Biochemist: The target is the chaperone NapD from Desulfobulbaceae: MLVASGYVEVNEESELEQVKATLEADNIEVTEAQGVKIVFLIERDRAGEVKAALDGLKDIPGVRTVYLAYYSLECSDQEKDELLA

The starting nanobody, numbered sequentially, is: EVQLVESGGGTVQPGGSLRLSCEVSGTGFISLFAGWDRQAPGKQRELVATILINGRTRYADSVKGRFAISRDKDKNTVYLEMNNLKPEDTAVYYCDVITLNLEYGYSPRSWGQGTQVTVSS

Backbone model:
């Protein structure tokens, strides 16, 4: 399991709920929301899936910036074997 | 700014149990990650157990089934219950946290000063 967490900053507070709904529809957990900031948690089995989710955050309508606070690249032994194949 | 206070270490016989505690204090933070590292003399520091903001836990293979991490949100305290302790578990155990300050937008990783666990006959 690989993890990324941080927050997105939305352009306006009025956009908060729509951006939150978009994150949840993309299977990205929202753990807190305060003002224009939404705290996210991304958990995926593969590093490429985490990276894809992170890269997509900037493309969500209403997102101004993305701040990544924590990022784990630990791979299972099985995932390491698959990458080497 | 957050401060970490570890407690609960000590000396026990093989097969014994200990419960470590880590109080996380400070203002204006959210705990994204909390866990325990350990370092034995002459060995590299290793991550022993973690608990994420959503409650999901993960353990090093060497402690699975023997150790349990938990969190008391009301007390801002993270616990490590250690059972069936072995001499190989002898180490300094460090509370290991990543917090997020939404007001200022920074996320320090912090470790405590450590608590000694010694397993010997």
């Amino acid at each position: 399991m690989l993890v990324a967490s941080g927050y997105v900053e939305v352009n306006e507070e009025s956009e908060l709920e729509q951006v939150k709904a978009t994150l949840e529809a993309d299977n990205i957990e929202v753990t807190e929301a305060q003002g224009v900031k939404i705290v996210f948690l991304i958990e995926r089995d593969r590093a490429g899936e985490v990276k894809a989710a992170l890269d997509g955050l900037k493309d969500i309508p209403g997102v101004r910036t993305v701040y990544l606070a924590y990022y784990s690249l630990e791979c299972s032994d099985q995932e390491k074997d698959e990458l080497l194949a | 700014e957050v401060q970490l206070v570890e407690s609960g270490g000590g000396t026990v016989q093989p097969g014994g149990s200990l419960r470590l505690s880590c109080e996380v204090s400070g203002t204006g933070f959210i705990s994204l990650f909390a866990g325990w590292d350990r370092q034995a003399p002459g060995k590299q520091r290793e991550l022993v157990a973690t608990i994420l903001i959503n409650g999901r836990t993960r353990y090093a293979d060497s402690v699975k089934g023997r150790f349990a991490i938990s969190r008391d949100k009301d007390k801002n305290t993270v616990y490590l219950e250690m059972n069936n302790l072995k001499p190989e578990d002898t180490a300094v155990y460090y509370c290991d946290v990543i917090t997020l300050n939404l007001e200022y937008g920074y996320s320090p990783r912090s470790w405590g000063q450590g608590t000694q666990v010694t397993v010997s006959s």

Structural biologist: All structures and binding effects here are computed, not measured.

Biochemist: The first trial is P108L, at a CDR3 proline with no steady target contact. Does it weaken or strengthen the association?

Structural biologist: It strengthens the predicted association and becomes the parent. The leucine makes no steady contact either, but the binder's G105 backbone and S107 gain hydrogen bonds to target Y7 and Y67, respectively. Removing proline's constraint may let the loop settle.

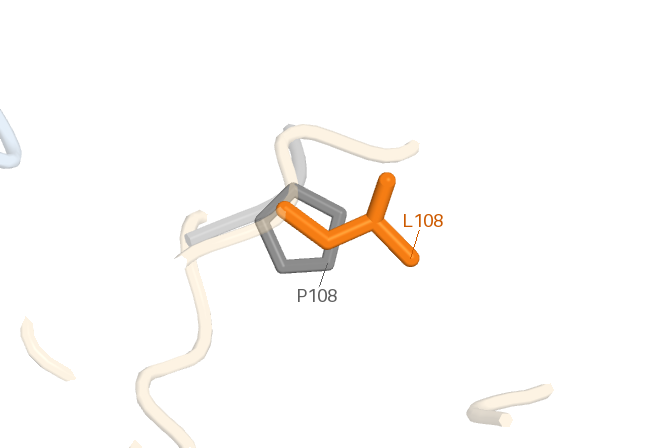
P108L, with no target residue near enough to draw; close-ups show old side chains gray, new ones orange and target residues blue. In every panel, a dashed line is a polar contact in that particular model; the text goes by what most predictions agree on, which may be fewer bonds.

Biochemist: R56 in CDR2 forms a salt bridge with target E43, while R109 in CDR3 has no steady contact. What does R56L/R109E do to affinity?

Structural biologist: Predicted affinity hardly moves, so the parent stays. L56 only grazes E43, and E109 remains unengaged. The salt bridge may contribute little.

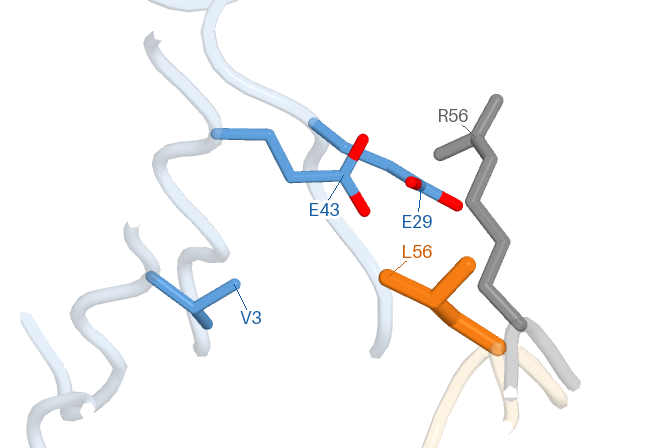
R56L near target V3, E29 and E43.

Biochemist: N54 in CDR2 hydrogen-bonds to target E29 and E43 and rests against L41. How does N54L affect affinity?

Structural biologist: It lowers it in the model. Leucine lies against E29 and L41, but cannot donate hydrogen bonds to the carboxylates, and extra packing elsewhere apparently fails to compensate.

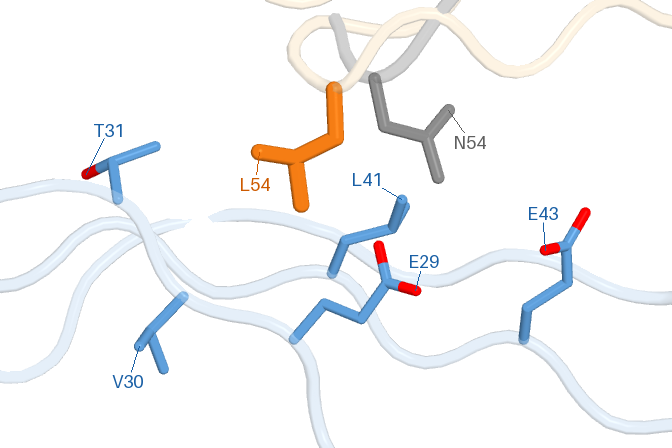
N54L with target E29, V30, T31, L41 and E43.

Biochemist: N54L/L100P pairs that mutation with one at a CDR3 leucine resting on target Y7. Should I expect a boost?

Structural biologist: No, expect a steep decline, with no reliable bound arrangement to inspect. The drop exceeds that of N54L alone, so proline probably adds harm, perhaps by distorting the loop.

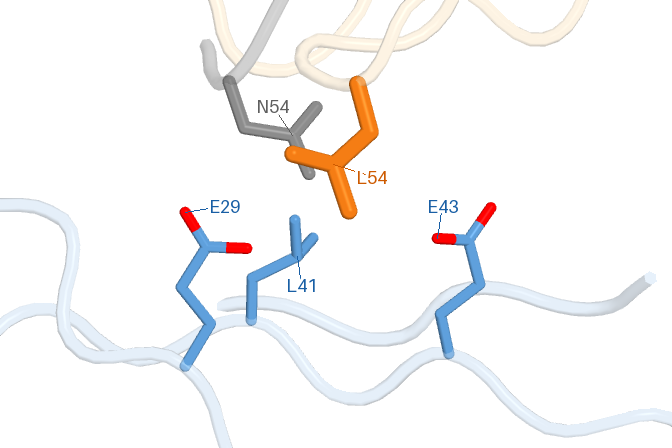
N54L beside target E29, L41 and E43.

Biochemist: Is R56I, replacing only the arginine paired with target E43, harmful or helpful?

Structural biologist: Neither, by prediction. Isoleucine still touches E43 without a charge, again suggesting that the salt bridge is dispensable.

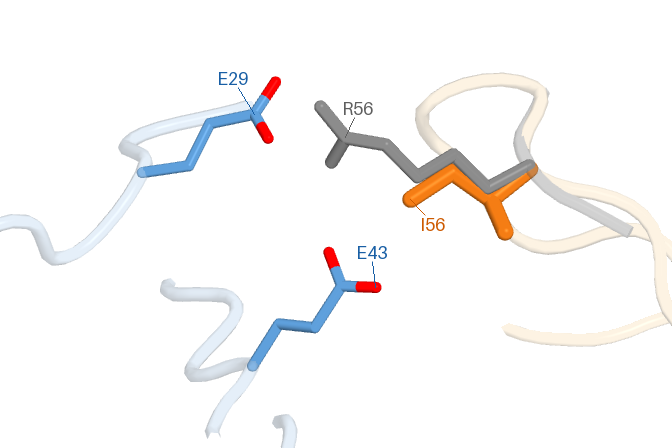
R56I near target E29 and E43.

Biochemist: Y104 in CDR3 has no steady target contact. Does Y104L weaken or strengthen binding?

Structural biologist: Neither, in the model. Leucine also stays clear of the target. The binder's E103 gains a backbone hydrogen bond to target K37, without evident benefit.

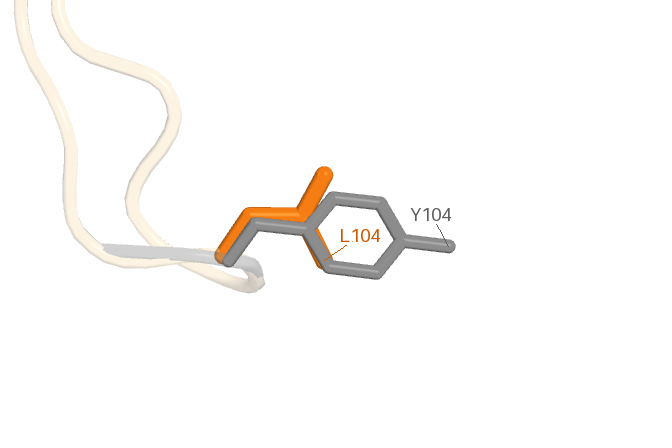
Y104L, with no target residue within drawing range.

Biochemist: In CDR1, I30 touches target E32 and V39, and F33 lies against target Y70. What does I30L/F33V do to affinity?

Structural biologist: It raises predicted affinity, giving a new parent. L30 keeps only E32, V33 keeps Y70, and the binder's L32 now meets target S5. A smaller side chain beside Y70 may let the loop sit closer, but neither mutation can be credited separately.

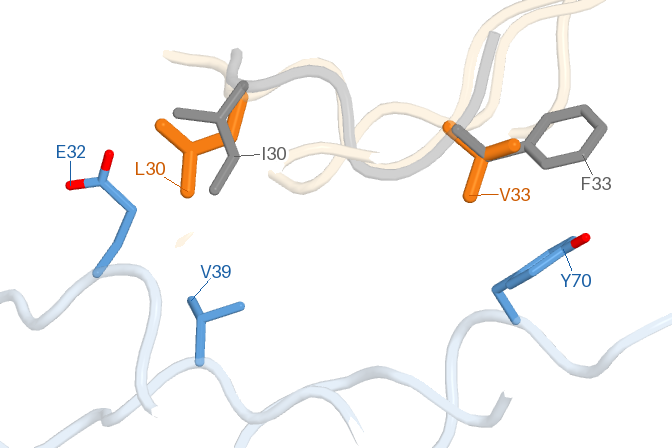
I30L/F33V with target E32, V39 and Y70.

Biochemist: Y104 still has no steady partner. How does Y104A change affinity?

Structural biologist: Computed affinity holds steady. Alanine just brushes target K37. The binder's E103 gains its backbone bond to K37, while L32 and L100 lose contact with target S5 and V39, respectively. The ring seems unnecessary.

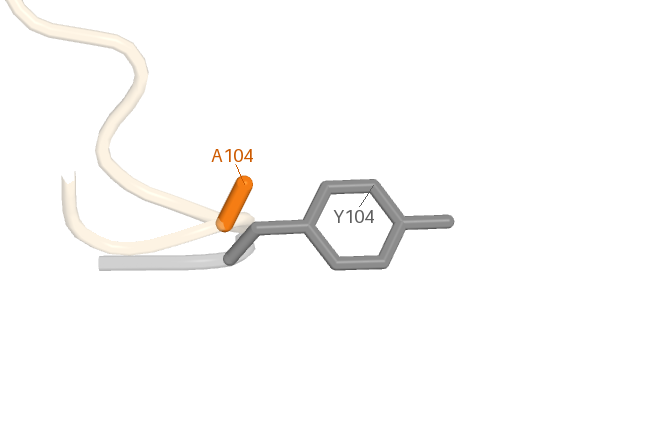
Y104A, with no target residue close enough to show.

Biochemist: I53 in CDR2 rests on target T31, and R109 remains unengaged. Should I expect I53L/R109I to boost binding?

Structural biologist: No, expect a decline. L53 still meets T31 and I109 has no steady contact, but the binder's S107 loses its packing against target A69. These contacts don't reveal which mutation is responsible.

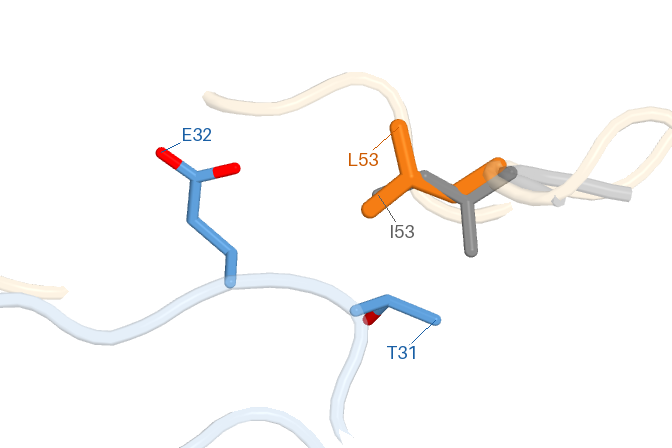
I53L beside target T31 and E32.

Biochemist: The parent's L30 lies against target E32. Is L30D harmful or helpful?

Structural biologist: Harmful, the prediction says. Aspartate puts a negative charge close to that glutamate, so repulsion is the likely cause.

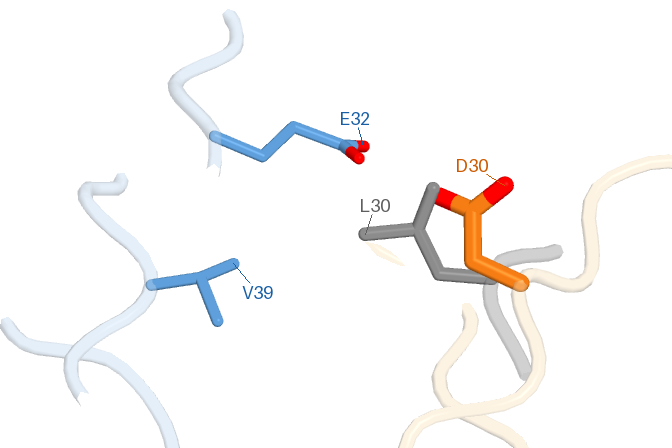
L30D with target E32 and V39.

Biochemist: R58 in CDR2 touches target M1 and E74, and hydrogen-bonds to S72 and the M1 backbone. Does R58Y weaken or strengthen the association?

Structural biologist: It does neither in the model. Tyrosine lies against target M1 and V3 and hydrogen-bonds to E43, while the binder's L52 gains contact with target L41. It looks like an even trade.

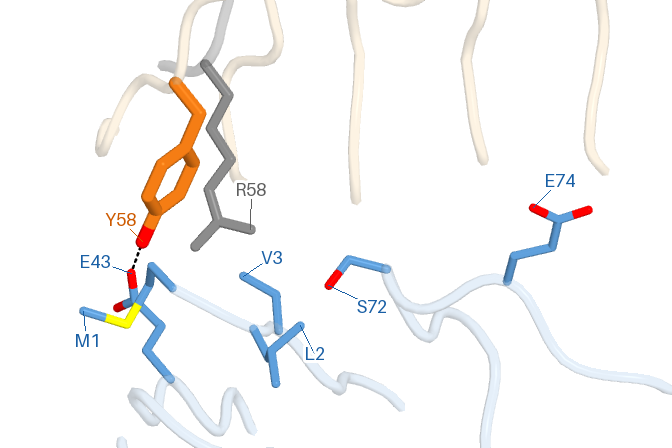
R58Y among target M1, L2, V3, E43, S72 and E74.

Biochemist: L32 in CDR1 sits against target S5. What does L32H do to affinity?

Structural biologist: It sharply reduces predicted affinity. Histidine keeps that contact and even hydrogen-bonds to S5, but the binder's S107 loses target A69. Perhaps one bond cannot repay the cost of fitting a rigid, polar ring here.

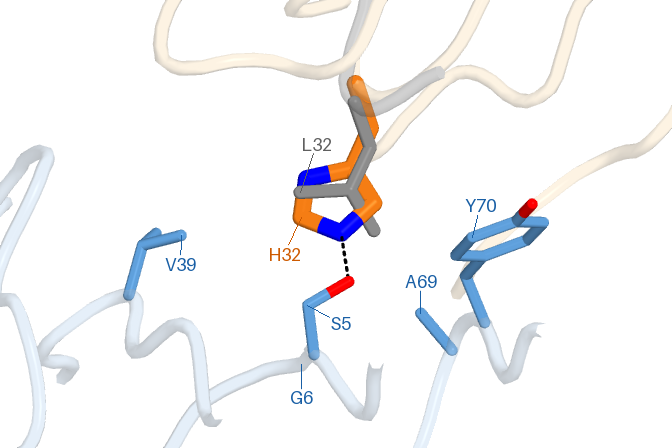
L32H with target S5, G6, V39, A69 and Y70.

Biochemist: I98 in CDR3 presses on target Y70. What happens to affinity with I98A?

Structural biologist: Predicted affinity rises, and this becomes the parent. Alanine still touches Y70. The binder's L52 gains target L41 and E43, and E103 bonds through its backbone to target K37, although L32 and L100 lose target S5 and V39. Less bulk against Y70 may let the surfaces fit better.

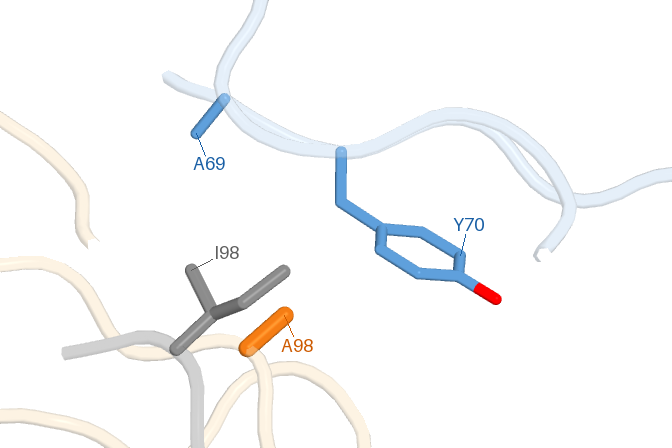
I98A beside target A69 and Y70.

Biochemist: L52 in CDR2 now contacts target V3, L41 and E43. Should I expect a boost from L52H?

Structural biologist: No, expect a large decline. Histidine keeps V3 but exchanges L41 and E43 for Y70, and the binder's E103 loses its bond to target K37. A flat, polar ring probably suits the greasy V3 and L41 patch poorly.

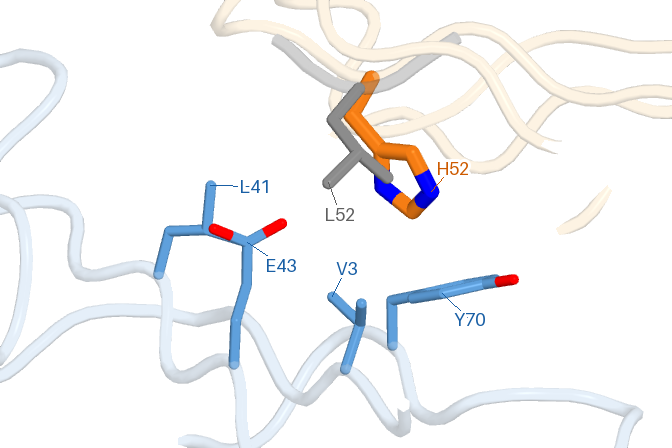
L52H with target V3, L41, E43 and Y70.

Biochemist: In this parent, Y104 grazes target K37. Is Y104A harmful or helpful here?

Structural biologist: Neither, according to the model. Alanine grazes K37 too, so the ring again appears to add little.

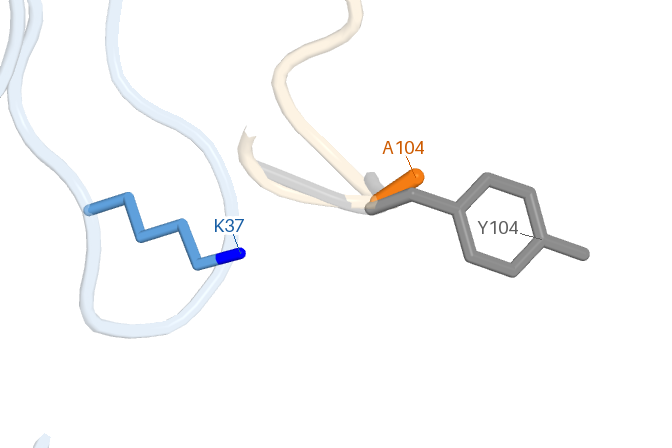
Y104A near target K37.

Biochemist: L52 covers target V3, L41 and E43, while N54 hydrogen-bonds to target E29 and touches L41. Does L52Y/N54R weaken or strengthen binding?

Structural biologist: It greatly weakens predicted binding, and no dependable arrangement emerges. Two larger side chains may crowd this patch despite arginine's complementary charge, though their effects can't be separated.

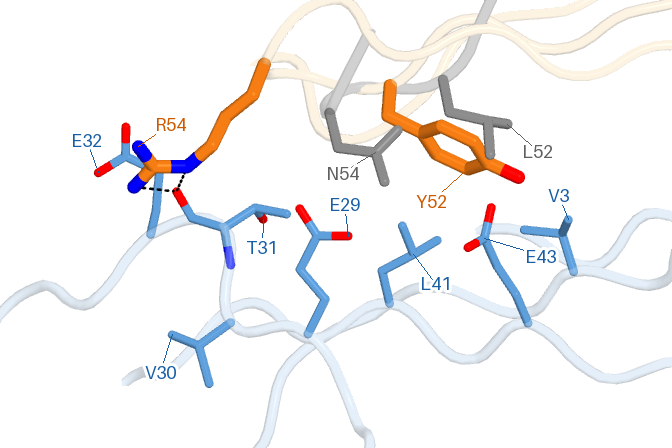
L52Y/N54R with target V3, E29, V30, T31, E32, L41 and E43.

Biochemist: L100 rests on target Y7. What does L100V do to affinity?

Structural biologist: It reduces computed affinity. Valine still touches Y7, and the binder's Y106 backbone and L32 gain contacts. But hydrogen bonds from binder S107 to target Y67 and from binder E103 to target K37 disappear. The shorter, beta-branched side chain probably shifts CDR3.

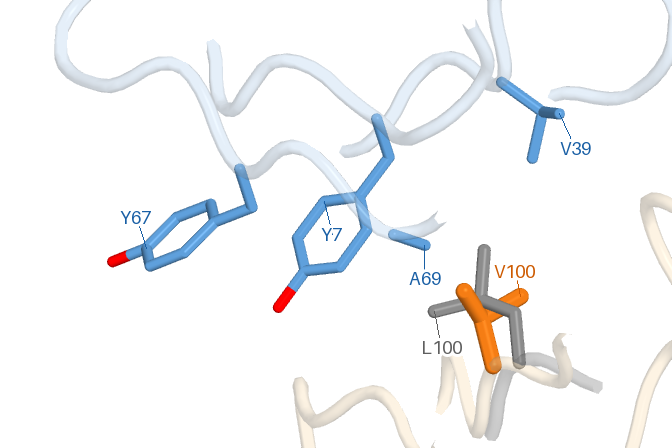
L100V among target Y7, V39, Y67 and A69.

Biochemist: Which design is best overall?

Structural biologist: The one carrying I30L/F33V/I98A/P108L. It is predicted to bind far better than the start, with moderate confidence in its interface: EVQLVESGGGTVQPGGSLRLSCEVSGTGFLSLVAGWDRQAPGKQRELVATILINGRTRYADSVKGRFAISRDKDKNTVYLEMNNLKPEDTAVYYCDVATLNLEYGYSLRSWGQGTQVTVSS

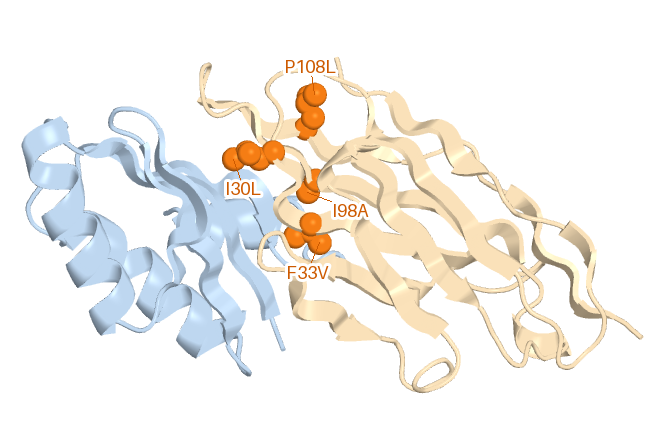
The final complex, with the target pale blue, the binder pale orange and side chains that differ from the start as orange spheres.

Biochemist: So what does this target want from a binder?

Structural biologist: The predictions favor compact, mostly nonpolar side chains against its strands. On the binder, that means leucine at 52 over target V3 and L41, leucine at 100 on target Y7, and leucine rather than histidine at 32. Target Y70 seems to prefer small partners: alanine at 98 and possibly valine at 33. The binder's N54 supplies a hydrogen bond to target E29 that looks worth keeping.

In CDR3, leucine is favored over proline at 108, apparently supporting hydrogen bonds to target Y7 and Y67. The binder's L102 contacts target Y7, Q34, K37 and V39, but no trial varies it. Binder positions 56, 58 and 104 tolerate the replacements tried.

The predictions argue against a negative charge at binder position 30 beside target E32, histidine at 32 or 52, leucine at 54, enlarging 52 and 54 together, and valine or probably proline at 100.